Researcher: The target is the small subunit of 3-isopropylmalate dehydratase from Bacillota: MEKFIRIKSIAAPLMLPNLDTDIIAPMKRILLNGDEIEKYGFEPLRFVNGDGDAGAPNPEFVLNQEPFRRAKILLCGENFGCGSSRENAPQAIAGMGIRCVIGTTFGGIFFKNCVNQGILPIKVSPADVRELVELSVQGRETEVDLEARRITLATGRSIPFDISDSQRYLLMEGLDNVGLTLKKAAVIRNFEETDRRNRPWVYTTMEQHNV

The starting design is a 67-residue minibinder: SEEDEAVIRGFIERAQVINAILRELRRRGLRSPEDRAAYRETKRIQLQLLADWEAWHAAMMAREAAQ

Backbone model:
């Protein structure tokens, strides 16, 4: 993954409350297009009629608008990434070029999963989010310094943020979460064991290729 | 609800396994008739999983609207 040290970018305000993981990473797309989930990130909002295959961008969606189309920073409404846990949501956001999400509250598992996808999640006060939004709609850039653990606004004002030393190290070094990788391997093995019992003909074909 | 969340996680986990099987078959090049048949069957299972999701989700949404 790309290392995170400092970024300076326009921040895109996406201030809808309770924007859940089904909006961020639609289940249909996880099922059918999981390897390219970023193409469908925010699909119900991002595309006309909520259809990412038709390819028509929704002009009302903030990441389809200048100057926010190039944003590496997303300003979030409350409870962003709520709903069911799905790592595909931060994966989709990362694939769209977002490196940092800033808001007041997040879905707990979404917040944890952001770091695994190289996204820095930051909680700030409601007043701080409002100031960031005001500056962003003026076209002003925001700086996020992970090394210093600070956000610097276009006014020069500085906002400290919390992150554990281990999560900071992972993001700064661009490292994968070894635990997540091991978890995925265990899921695959468990499915294959169960699926062999339910559909033995699938594995008979595969085993013939290995004999 | 917590029960609904568990069902949703189940769909995601099944999707992950199906996608891993499809990736492995593509990595092998789909050169044998057996691999191509396994790919088609796994795609059929994927489409069935989508249909199952759509039915469950529609039922869940109808239940919530009736509250």

Where does it sit?

Modeller: Its two helices lie against a helical stretch of the target carrying Met27, Lys28, Ile30, Leu31 and Leu32. Nearby are two target loops, one with Gly34 and Asp35, the other with Ser84, Ser85 and Arg86. Every structure and binding effect here comes from computation, not experiment.

Researcher: Each round mutates the parent sequence, the best binder so far. Take E5K and R9Y in helix 1. Glu5 rests on target Ser84, while Arg9 has no stable contact. Can this variant out-bind the parent?

Modeller: No, it is predicted to fall short, so the parent stays. No reliable pose emerges to explain why, though a lysine might be unwelcome near target Arg86.

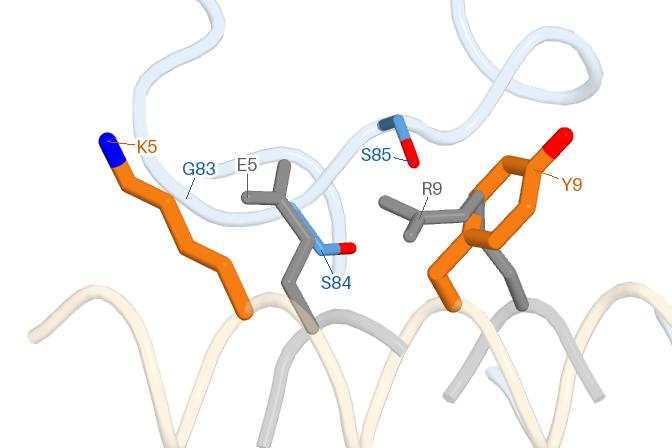
E5K and R9Y beside target Gly83, Ser84 and Ser85, with old side chains gray, new ones orange and target residues blue. These views use one predicted model apiece and draw its polar contacts as dashes; the text counts only contacts that most of the models share.

Researcher: Consider L50Y and A59E in helix 2. Leu50 lies against target Lys28, Leu31 and Leu32; Ala59 has no regular partner. Would this variant bind less well?

Modeller: No, it is predicted to bind better and becomes the parent. Tyr50 meets the same three residues, perhaps covering them more fully, while Glu59 stays clear. The pose shifts too, bringing binder Asn19 against target Gly34 and Asp35 and breaking the Ser84 contacts, so neither mutation earns sole credit.

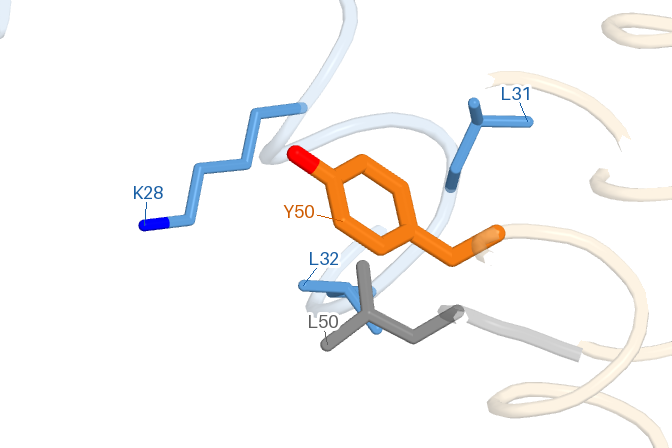
L50Y with target Lys28, Leu31 and Leu32.

Researcher: Now R23K, K43M and L49W. Arg23, in helix 1, hydrogen-bonds to the target backbone at Gly34 and Asp35. In helix 2, Lys43 grazes target Leu32 and Leu49 leans on Leu31. Is affinity left intact?

Modeller: No, predicted affinity drops sharply, and all three are discarded. Without a dependable pose I can only guess: lysine cannot reproduce arginine's spread of hydrogen bonds, and tryptophan may be too bulky.

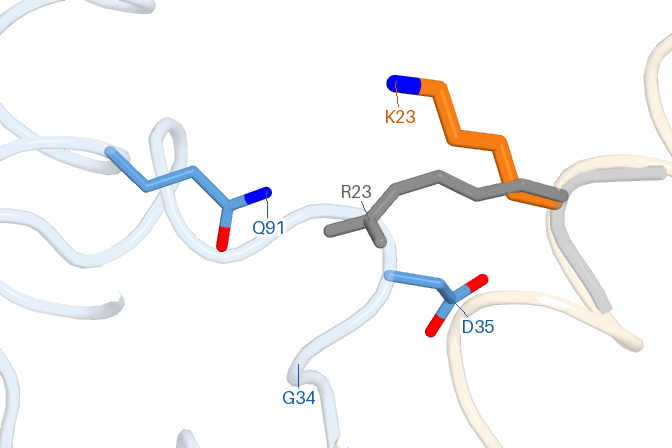
R23K, laid onto the parent's pose, near target Gly34, Asp35 and Gln91.

Researcher: What about F11K, Q16H and A38L? Phe11 brushes target Met27 and Leu31, Gln16 brushes Asn88 and Lys183, and Ala38 contacts Phe191. True or false: binding changes very little.

Modeller: False; modelled binding deteriorates, and the parent stands. The pose moves, His16 hydrogen-bonds to target Asn88, and Leu38 loses Phe191. Lys11 puts a charge beside the hydrophobic Met27 and Leu31, which may outweigh the new bond.

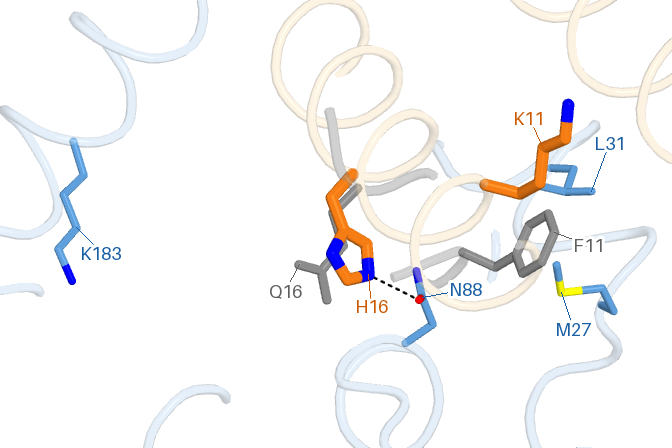
F11K and Q16H with target Met27, Leu31, Asn88 and Lys183.

Researcher: Take R9Q, N19Q and W53Y. Arg9 now sits against target Arg86, Asn19 hydrogen-bonds to the backbone of Ile30 and Asp35, and Trp53 covers Met27 and Leu31. Are these deleterious?

Modeller: No, they are predicted to be advantageous, and all carry forward. Gln9 hydrogen-bonds to the target's Ser85 backbone, Gln19 keeps the Ile30 bond, and Tyr53 keeps both hydrophobic partners. In the shifted pose, binder Glu5 bonds to Ser84 and Ser85. Relieving the repulsion between two arginines plausibly lets this end settle against the loop.

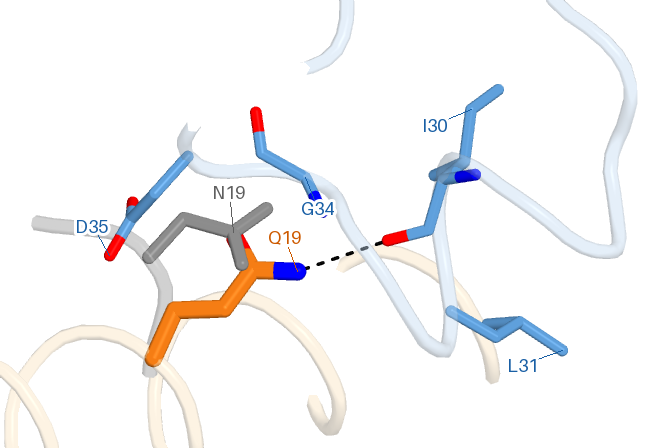
N19Q with target Ile30, Leu31, Gly34 and Asp35.

Researcher: Consider V17N, L47M and Y50K. Val17 touches target Val187, Leu47 skims Leu32, and Tyr50 spans Lys28, Leu31 and Leu32. Do they reduce binding?

Modeller: Yes, the predicted reduction is large, so none is kept. The pose is too uncertain to read, but Lys50 would bring a positive charge to two leucines and another lysine, and Asn17 would make a hydrophobic contact polar.

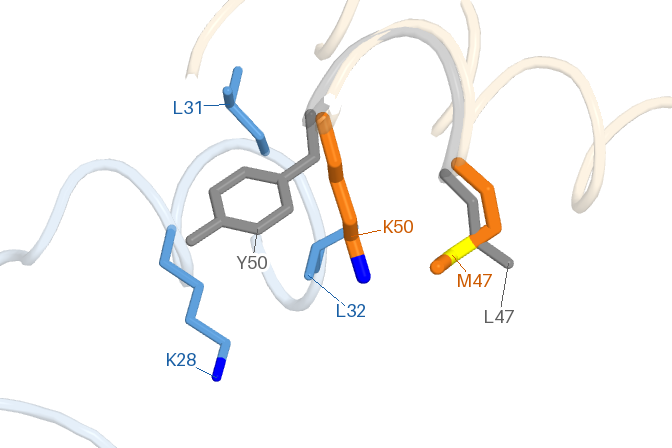
Y50K and L47M, laid onto the parent's pose, by target Lys28, Leu31 and Leu32.

Researcher: Now R23Y, E34F and Y50V. Arg23 forms a salt bridge with target Asp35, binder Glu34 rests on target Trp201, and Tyr50 has its same three partners. Can this variant out-bind the parent?

Modeller: No, it falls far short in the prediction and is dropped. Tyr23 and Phe34 lose their partners, and Val50 no longer reaches target Lys28. Binder Arg26 also loses its bridge to Asp35. Abandoning that aspartate while shrinking position 50 probably weakens two anchors at once.

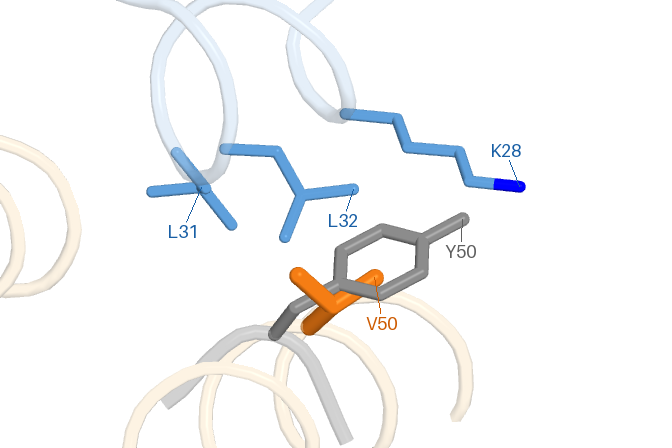
Y50V with target Lys28, Leu31 and Leu32.

Researcher: What about E13G, I21R and E64R? Glu13 just reaches target Lys183, Ile21 contacts Phe191, and Glu64 has no lasting contact. Would this variant bind less well?

Modeller: No, it is expected to bind better, making it the new parent. None of the new residues touches the target consistently, so the contacts do not explain the gain.

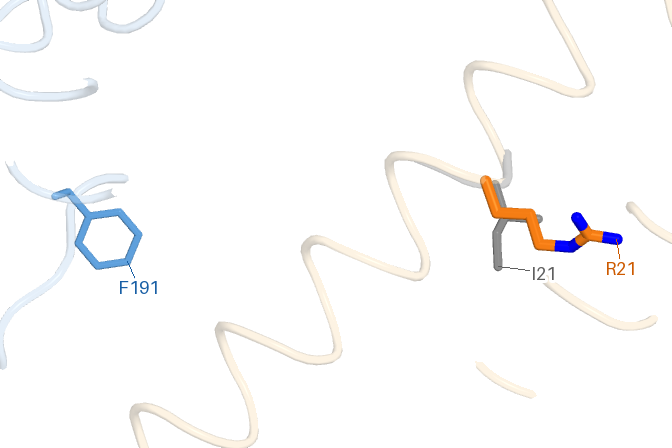
I21R near target Phe191.

Researcher: Take F11I and Y53K. Phe11 lightly touches target Met27 and Leu31, and Tyr53 lies across both. Is affinity left intact?

Modeller: No, computed affinity drops steeply, and the parent is retained. Ile11 meets Leu31, and Lys53 still reaches both residues, while binder Glu5 loses its Ser85 bond. A flexible, charged chain is probably a poor cover for this greasy patch, though F11I may share the blame.

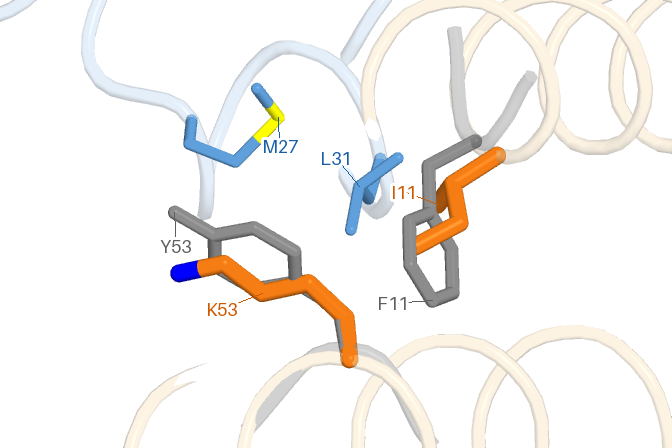
Y53K and F11I with target Met27 and Leu31.

Researcher: Consider E5Q, I8A and Q19M. Glu5 bonds to target Ser84 and Ser85, Ile8 rests on Met27, and Gln19 now only grazes Gly34 and Asp35. True or false: binding changes very little.

Modeller: False; predicted binding deteriorates greatly, so these are set aside. Met19 settles against Gly34 and Asp35, but Gln5 lets go of the serines and Ala8 scarcely reaches Met27. That suggests the start of helix 1 needs its polar grip, its hydrophobic bulk, or both.

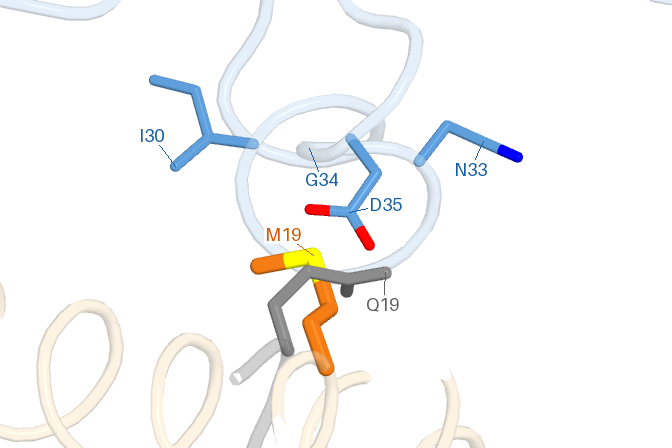
Q19M with target Ile30, Asn33, Gly34 and Asp35.

Researcher: Now I8E, G13E and Q16K. Ile8 contacts target Met27, while Gly13 and Gln16 have no steady partners. Are these deleterious?

Modeller: No, they are predicted to be neutral, and the parent stays. Glu8 keeps Met27, hydrogen-bonds to target Ser84 and forms a salt bridge with Arg86, but binder Glu5 loses Ser84, so one glutamate may simply take over from the other. Glu13 makes no stable contact, and Lys16 only brushes target Glu87.

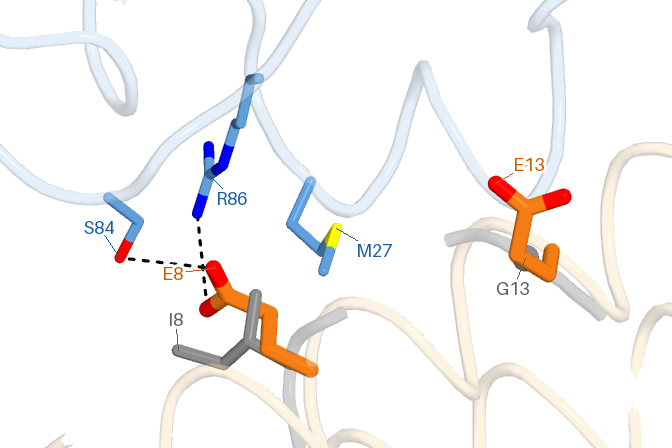
I8E and G13E with target Met27, Ser84 and Arg86.

Researcher: What about L47M and Y50F? Leu47 skims target Leu32, and Tyr50 covers Lys28, Leu31 and Leu32. Do they reduce binding?

Modeller: No, modelled binding holds, with no gain to displace the parent. Met47 remains marginal, and Phe50 keeps Lys28 and Leu32, though not Leu31. The ring seems to matter more than the hydroxyl. This also points away from L47M as the culprit when it accompanies V17N and Y50K.

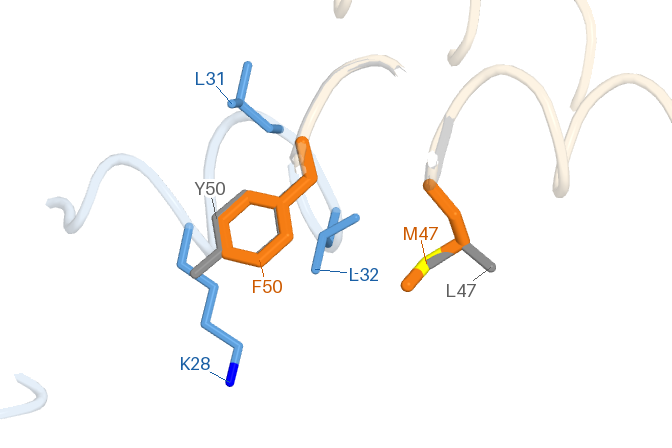
Y50F and L47M, with the parent laid onto the new pose, by target Lys28, Leu31 and Leu32.

Researcher: Take R26E, Q46I and L47F. Arg26 pairs with target Asp35, Gln46 hydrogen-bonds to the Leu31 backbone and touches Leu32, and Leu47 grazes Leu32. Can this variant out-bind the parent?

Modeller: No, it is predicted to fall short and is not adopted. Ile46 and Phe47 both lie against Leu32, but the backbone bond and salt bridge vanish, as do binder Glu5's serine contacts. Glu26 may also be repelled by Asp35. Extra hydrophobic contact apparently does not repay those losses.

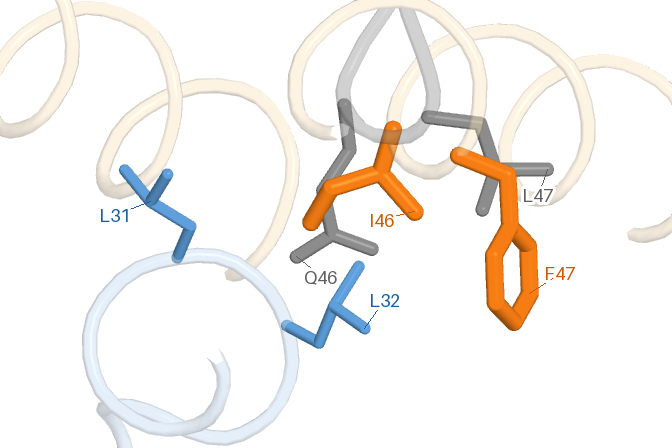
Q46I and L47F with target Leu31 and Leu32.

Researcher: Consider I12Y, Q19R and Q46H. Ile12 sits on target Met27 and Ile30, Gln19 skims Gly34 and Asp35, and Gln46 bonds to the Leu31 backbone. Would this variant bind less well?

Modeller: Yes, far less well by prediction, so the parent remains. Yet Arg19 gains backbone bonds and a bridge to target Asp35, His46 keeps its bond, and Tyr12 adds Arg86. Binder Ile8 loses Met27, and Glu5 trades some serine contacts for Arg86. Bulkier residues may unseat helix 1, but the contacts hardly explain so large a drop.

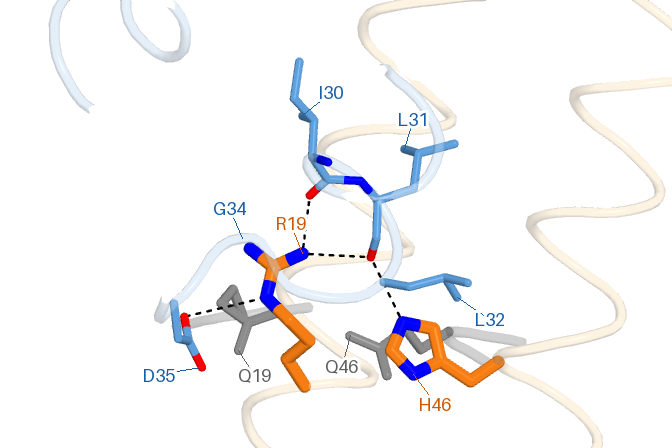
Q19R and Q46H with target Ile30, Leu31, Leu32, Gly34 and Asp35.

Researcher: Now F11I, R23K and Y53F. Phe11 brushes target Met27 and Leu31, Arg23 bridges to Asp35, and Tyr53 covers Met27 and Leu31. Is affinity left intact?

Modeller: No, expected affinity drops heavily, and these are rejected. Ile11 contacts Leu31 and Phe53 keeps both partners, but Lys23 loses Asp35. Every variant replacing Arg23 fares much worse, suggesting that charge alone is not enough there. Still, both variants containing F11I do too, and neither change is isolated.

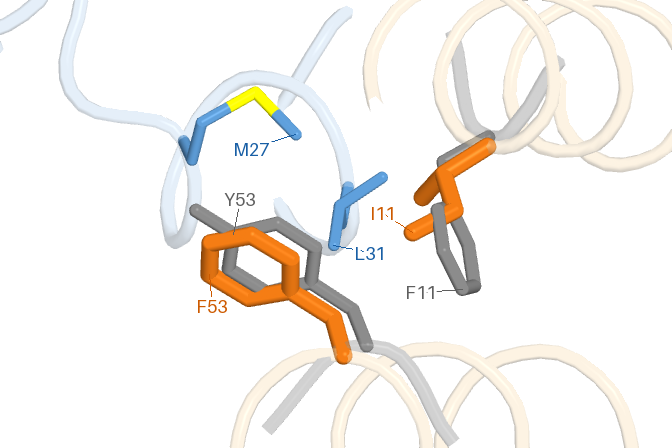
Y53F and F11I with target Met27 and Leu31.

Researcher: Which design is best overall?

Modeller: The parent sequence carrying R9Q, E13G, N19Q, I21R, L50Y, W53Y, A59E and E64R: SEEDEAVIQGFIGRAQVIQARLRELRRRGLRSPEDRAAYRETKRIQLQLYADYEAWHAEMMARRAAQ

It has a confidently modelled interface and is predicted to bind far better than the starting design.

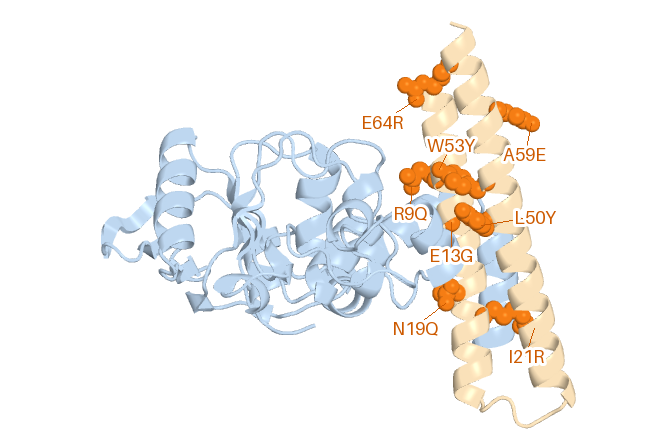
The whole final complex, with the target pale blue, the binder pale orange and side chains that differ from the start as orange spheres.

Researcher: What does this target want from a binder?

Modeller: The predictions favor hydrophobic cover for the target helix: binder Ile8, Ile12 and Ala15 along Met27, Ile30 and Leu31, with aromatic rings at 50 and 53. Tyrosine serves at both, and phenylalanine appears acceptable at 50. Polar anchors surround that core: Glu5 and Gln9 at the target's serine loop, Arg23 and Arg26 at Asp35, and a hydrogen-bond donor such as Gln46 at the Leu31 backbone.

Because the mutations come in groups, the cautions are inferences. The predictions argue against lysine on the hydrophobic patch, positive charge near target Arg86, small side chains at binder positions 8 and 50, and giving up either arginine at Asp35.